The target is a YbjN domain-containing protein from Actinomyces, possibly a single domain of it. The site is a hydrophobic patch formed by helices and a strand, ringed by acidic residues. The binder is a nanobody, numbered sequentially rather than by an antibody scheme. Every structure and ranking here is computed, and no affinity has been measured.

Target sequence: MSTQPAVTLERVESWLTGEDLVFEHDDEGDIMVGFENCYFAFYMQAEGELLLARAYWRGRFPAEQMPELHDLADAHHQKAYGPRLSVLASQGDEGQETAILGTQMVEYVAQGRSDEQLAAFMDLVMRMNMRLFADIEERYPALVTWGDD

Starting nanobody: QVQLQESGGGLVQAGGSLRLSCATSTHLFFLYNMAWFRQAPGKEREFVAVLSMSGSRTDYANSVKNRFTISRDNAKNTVYLQMNSLKPEDTAVYYCAARTGLSSYYVDEEYLNWGQGTQVTVSS

Predicted complex (target, then binder):
Amino acid sequence: MSTQPAVTLERVESWLTGEDLVFEHDDEGDIMVGFENCYFAFYMQAEGELLLARAYWRGRFPAEQMPELHDLADAHHQKAYGPRLSVLASQGDEGQETAILGTQMVEYVAQGRSDEQLAAFMDLVMRMNMRLFADIEERYPALVTWGDD
Amino acid sequence: QVQLQESGGGLVQAGGSLRLSCATSTHLFFLYNMAWFRQAPGKEREFVAVLSMSGSRTDYANSVKNRFTISRDNAKNTVYLQMNSLKPEDTAVYYCAARTGLSSYYVDEEYLNWGQGTQVTVSS
């Protein structure tokens, strides 16, 4: 039984660099990739067996909209293969209660991946999340405030 | 590495129109903020127009507002600059630029990928 090379964050960085995508590391050494409307975090879990991609949409909702957002997430999960969409409690800059939208995609990588297989996962992560966020932005255009900066 | 190729430059009379295209080699075009810069002989390169990845930011240098329009076609991985009511002071080499992420859309040092440029010459 053959195995592919181990998946590591250095190989994720190599893909990002090869696609000329800008990224940084957080305090934990995990990968952060920023875009105008969201950011992604990439990290390993389960002793290197899982590659996780999480994305966070930049818009913030008043906390009283959380029931509507849970309905949005439920509707998304009924019609789409991914990503997983979660409604997260948060605080605004003034300490007010807000909600934000986060996503997760997970790849089981215990047997390793070729560069082509890793690239396919990374490509899917970008396409699925940006499609979802574009749909959210069409639904909530008043929350798209980063074009005003 | 992402490749950018401008086309559509040329000689045009003042008051005329020209459309520039910038084709990109990336299948990830939808992640990129796209901009046009220009450089006239003996001058510094200056910002012309920007269109962010989502389209939420579209902006122009004051000297070209209401005359130039930036647009993109994600299916063709291409950005355009429609230039109307051209003036002799628009004469320059026009450069397409691209970057993901951003701290500033207007500063040329922030862009990582550049085309080779296309000459636009506007005669009196």

At the outset, binder L28 in CDR1 rests on target W15 and E19, while binder F30 and L31 together cover target L21, F35, M126, R127 and M130. CDR2 gathers around target E36. Each mutant is made from, and compared with, the best design so far, called the working design.

What happens with N33->R, M53->N, S56->T and Y105->L? The mutant ranks better and becomes the working design. In CDR1, asparagine only grazed target E36, whereas arginine forms a salt bridge with it. In CDR2, binder N53 gives up packing on target F35 and M130 but hydrogen-bonds to E36 and N37, and position 56 moves its hydrogen bond from target E36 to E137. Binder L105 in CDR3 settles on target W146 and G147. Charge pairing and polar partners plausibly suit this acidic rim, though no single mutation can be credited.

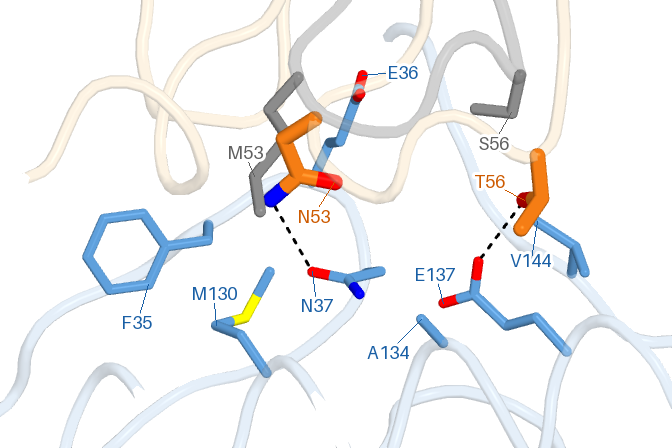
M53->N and S56->T near target E36, N37 and E137, with old side chains gray, new ones orange and target residues blue. Each close-up shows one of several predicted models, with close polar atoms joined by dashes; the text counts only contacts that most of the models share.

How do R33->H and L102->T fare? They rank far worse. Histidine still touches target E36 but, being shorter and mostly neutral, makes no salt bridge. In CDR3, leucine lay against target E36, R58, W146 and G147, while threonine reaches only F35. Either loss could matter.

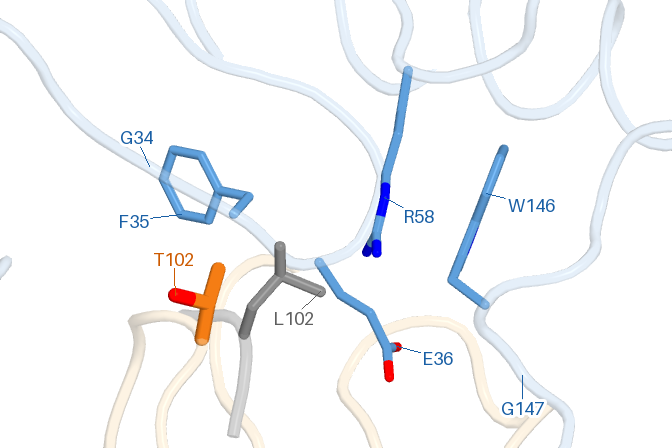
L102->T with target F35, E36, R58 and W146.

What about F30->I, L31->F, T58->K and S104->G? This mutant is predicted to bind far worse, and the model cannot place it reliably. Binder T58 and S104 were at the fringe, so suspicion falls on reshaping the CDR1 pair that covered the hydrophobic patch.

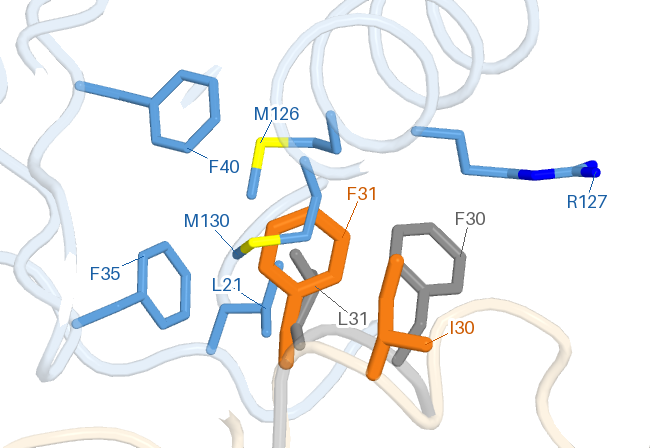
L31->F and F30->I beside target L21, F35, M126 and M130.

Where do T100->G and L105->V lead? To a far worse ranking. The threonine in CDR3 lay on target F35 and made a backbone hydrogen bond with E36; glycine bonds to target V22 instead, and the pose shifts. Valine leaves target W146 and G147. Trimming both side chains may remove support that positions the loop.

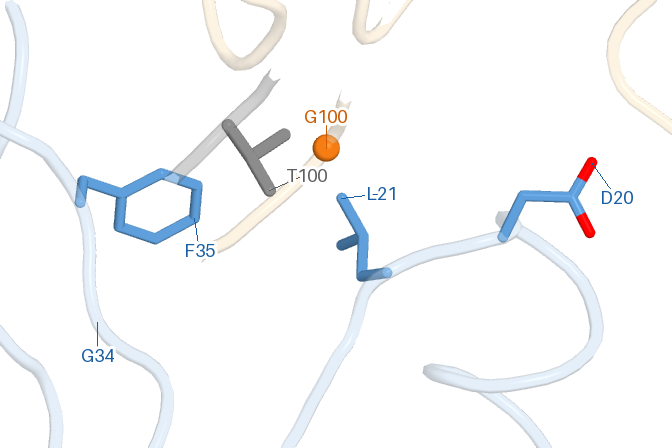
T100->G near target L21, G34 and F35.

How does the design respond to N53->I and T100->Y? It ranks far worse, with no dependable pose. Isoleucine lacks the amide that bonded to target N37, and tyrosine may be too bulky for threonine's place against target F35.

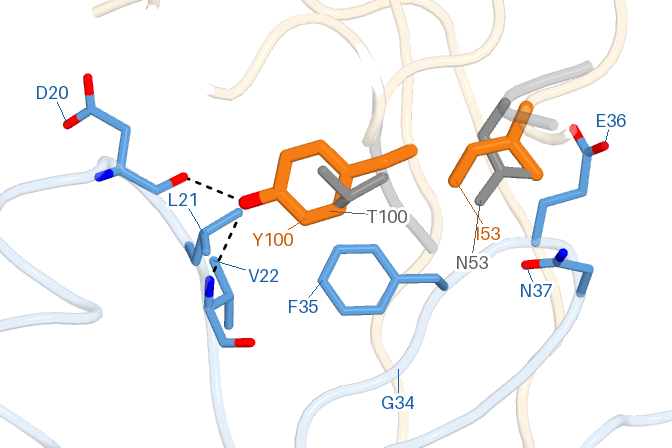
T100->Y and N53->I around target F35, E36 and N37.

Suppose we make F30->A, L31->V, R33->H and N53->L? Predicted binding is far worse, and the placement is uncertain. Two hydrophobic side chains shrink over target M126 and M130, while the groups that paired with target E36 and N37 disappear. With so much removed, the blame cannot be divided.

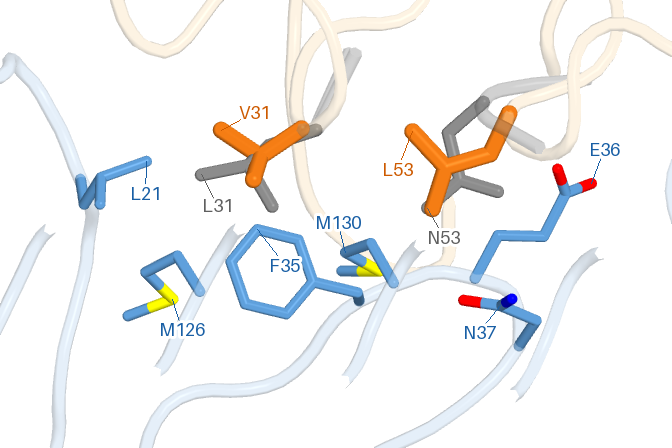
L31->V and N53->L with target F35, E36, N37 and M130.

What comes of L28->F, S52->D, S54->N and T58->S? They rank far worse, leaving no trustworthy complex to inspect. Phenylalanine may fit poorly where leucine met target W15 and E19. In CDR2, aspartate brings negative charge to an acidic region where binder S52 touched target W146, and asparagine could disturb binder S54's hydrogen bond to target E137.

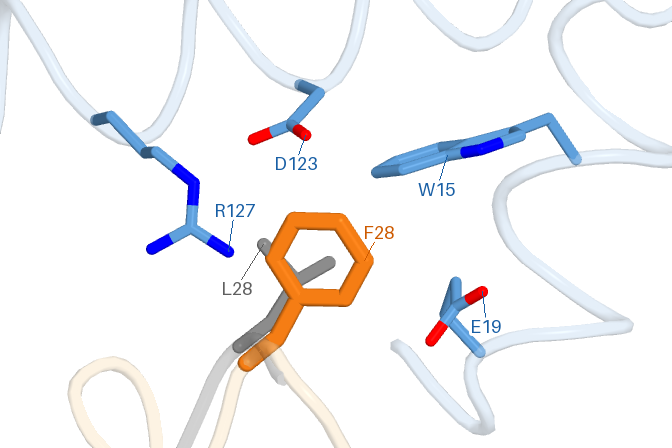
L28->F beside target W15 and E19.

And F30->M with T56->P? The pair ranks far worse. Methionine keeps target R127 and M130 but loses M126, which the ring reached. Proline has no hydroxyl to offer target E137 and makes no lasting contact. Both the patch and its rim lose a partner.

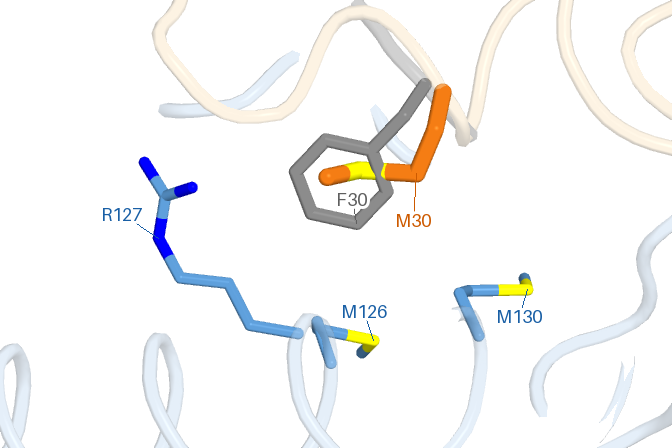
F30->M against target M126, R127 and M130.

What do R99->T and L102->R do? They rank better, and both enter the working design. CDR3 position 99 has no stable contact before or after. Binder R102 gives up leucine's packing on target E36, W146 and G147, but hydrogen-bonds to the backbone of F35 and C38. Arginine's reach and several donors may outweigh the like charge of target R58 nearby. Binder R57 also gains a salt bridge with target D148.

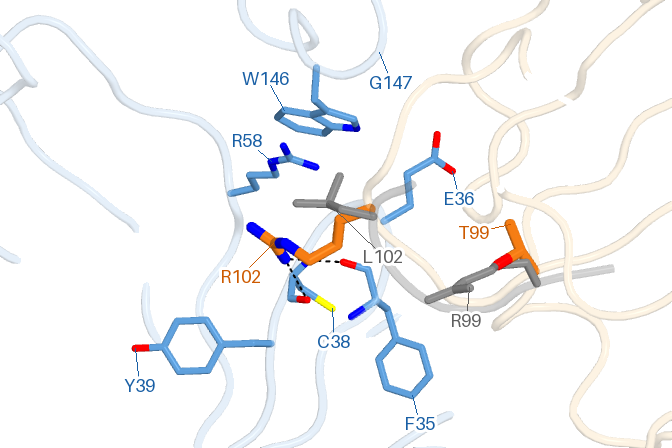
L102->R and R99->T, shown with target F35, C38 and R58.

What should we expect from F29->L and S104->G? The mutant is predicted to bind better and takes over as the working design. CDR1 position 29 stays out of steady contact. Serine only brushed target D149, whereas glycine hydrogen-bonds to it through the backbone, and binder R102 adds a backbone bond to target R58. Glycine may let CDR3 settle closer, although it also appeared in a far worse mutant, and an indirect effect of L29 remains possible.

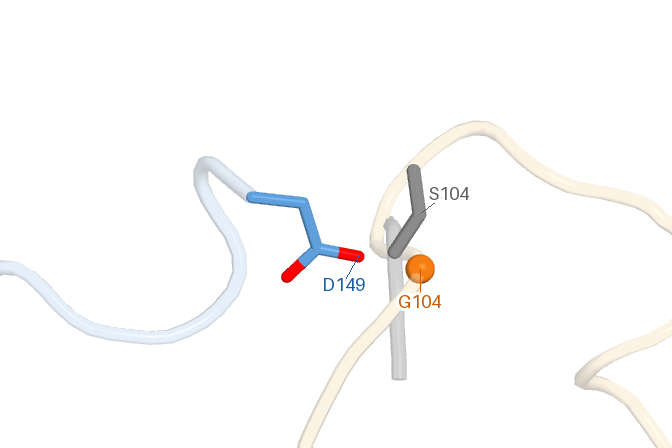
S104->G next to target D149.

How do T56->I and G101->P compare? They rank far worse. Isoleucine packs on target A134, E137 and E138 but cannot keep threonine's hydrogen bond to E137. Proline, replacing a CDR3 glycine that hardly met the target, lies on target L21 and F35. The pose moves, and binder R102 loses its bonds to target F35 and C38, perhaps because the loop stiffens. New packing need not mean a better fit.

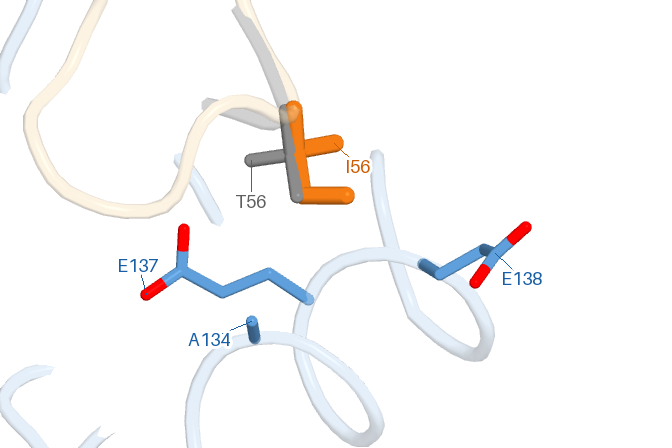
T56->I beside target A134, E137 and E138.

What follows from H27->V, F30->E, T100->N and R102->Y? The mutant ranks worse. Valine in CDR1 loses histidine's hydrogen bond to target D123, and glutamate keeps only M130 of phenylalanine's three target partners. Asparagine adds bonds to the backbone of target V22 and G34, but tyrosine packs on target E36 and R58 without arginine's hydrogen bonds. The gains apparently do not cover the losses.

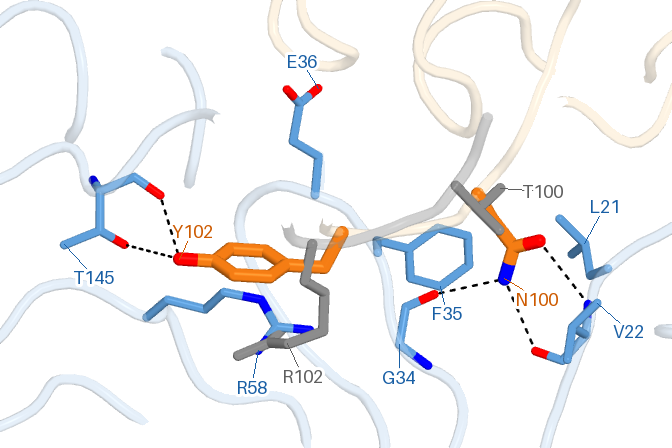
R102->Y and T100->N among target V22, G34, E36 and R58.

Now what of L28->D, N53->Y, T100->I and G104->Y? They rank far worse, and no convincing pose emerges. Aspartate would put a negative charge beside target E19, where leucine packed. The other mutations add bulk near target N37, F35 and D149, and any could contribute.

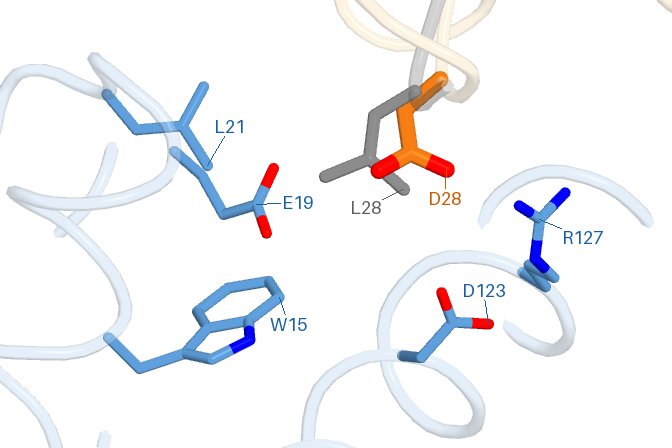
L28->D overlaid on the working design's pose, near target W15 and E19.

How about S54->Q and R102->W? These are predicted to bind worse. Glutamine trades serine's hydrogen bond to target E137 for one to the M130 backbone, and binder T56 loses E137 too. Tryptophan packs on target F35, E36 and R58 but, like tyrosine, reproduces none of arginine's hydrogen bonds.

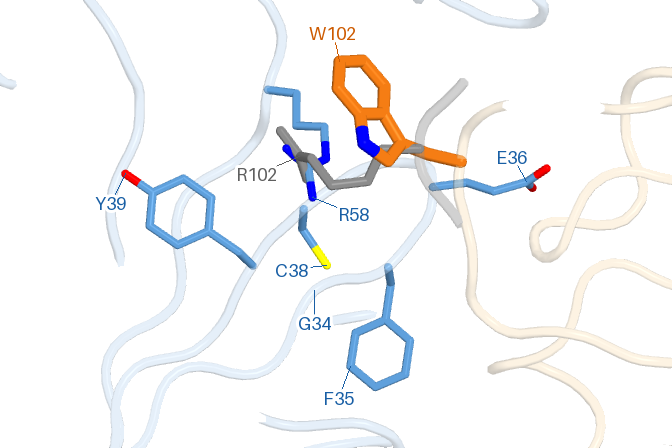
R102->W with target F35, E36, C38 and R58.

What results from Y32->W, R33->Y, G104->L and Y106->H? A far worse ranking. Tryptophan in CDR1 keeps target L21 and adds D20, but tyrosine cannot form arginine's salt bridge with target E36. Leucine loses glycine's bond to target D149, which the new CDR3 histidine merely skims. The lost polar contacts are plausible causes.

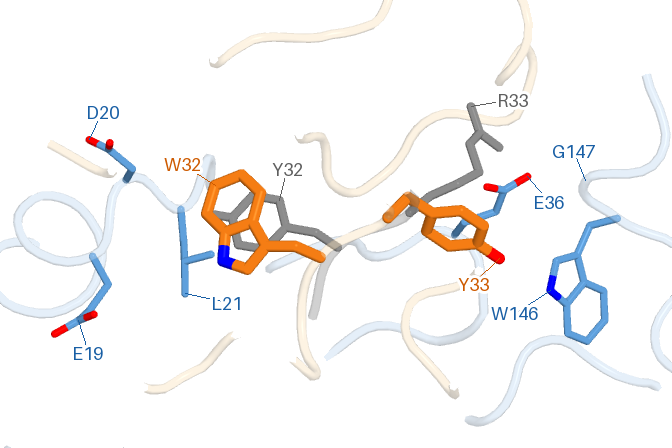
Y32->W and R33->Y near target D20, L21 and E36.

Where do L28->F, Y32->R, N53->W and R102->T leave us? Predicted binding is far worse, with the nanobody's position unresolved. Arginine replaces a ring that lay on target L21, larger rings arrive by target W15 and N37, and threonine is probably too short to bridge target F35 and C38.

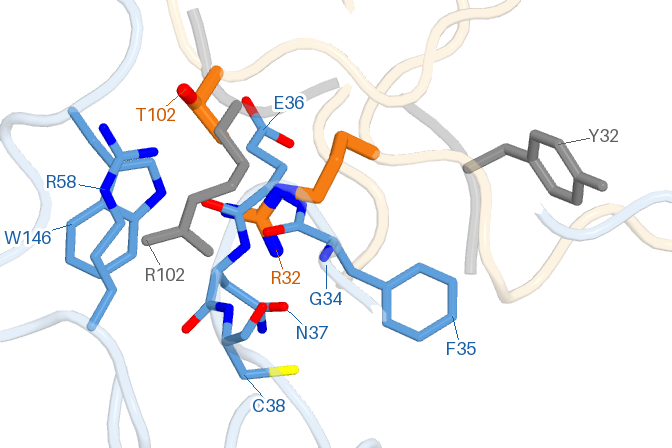
R102->T and Y32->R overlaid on the working design's pose, with target F35, C38 and R58.

What happens with L31->F and N53->Q? This mutant ranks far worse and cannot be positioned with confidence. Both mutations keep the chemical class but add size, suggesting a close fit among target L21, F35, M126 and M130, or beside target N37, or at both places.

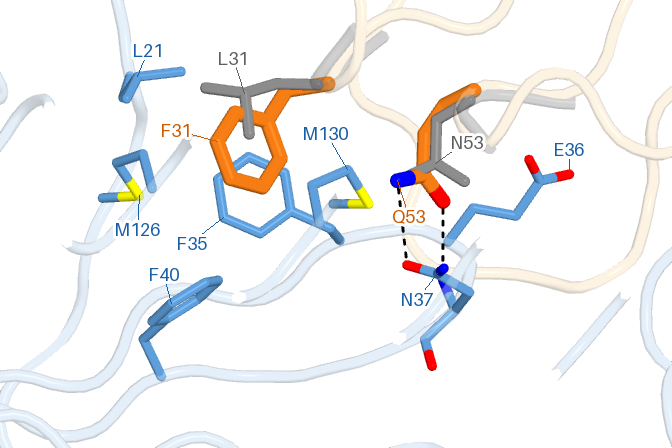
L31->F and N53->Q around target L21, F35, N37 and M130.

And R57->K with G101->R? The ranking is essentially unchanged, so the working design stays. Lysine in CDR2 exchanges the salt bridge with target D148 for a bond to the P141 backbone and packing on W146. Position 101 still only grazes target E36. Binder R102 loses its bonds to target F35 and C38, while binder V50 and S52 regain target W146. These changes may offset each other, so even R102's bonds are not indispensable.

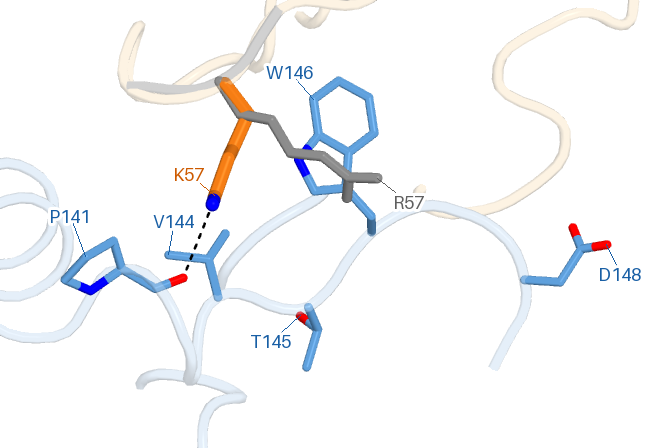
R57->K with target P141, V144, W146 and D148.

The best design overall carries F29->L, N33->R, M53->N, S56->T, R99->T, L102->R, S104->G and Y105->L. It ranks far better than the start, with a confidently predicted interface.

Final nanobody: QVQLQESGGGLVQAGGSLRLSCATSTHLLFLYRMAWFRQAPGKEREFVAVLSNSGTRTDYANSVKNRFTISRDNAKNTVYLQMNSLKPEDTAVYYCAATTGRSGLYVDEEYLNWGQGTQVTVSS

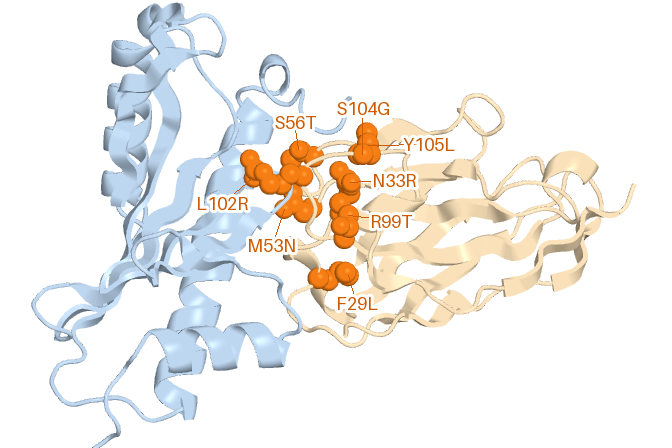
The whole final complex, with the target pale blue, the binder pale orange and side chains that differ from the start as orange spheres.

What, then, does this target want? Since mutations always came in groups, the answer rests on patterns. The predictions favor closely fitting hydrophobic side chains in CDR1: binder L28 on target W15, and binder F30 and L31 over target L21, F35, M126 and M130. Around them, they favor binder R33 paired with target E36, a compact amide at binder 53 for target N37, and hydroxyls at binder 54 and 56 for target E137. In CDR3, they favor a modest threonine at 100 against target F35, arginine at 102 reaching the target backbone, and glycine at 104 beside target D149. Binder 57 tolerates lysine in the one combination tried. The predictions argue against resizing or charging the hydrophobic CDR1 residues, enlarging position 53, placing proline at 56 or 101, and trading the rim's hydrogen bonds and charge pairs for bulk.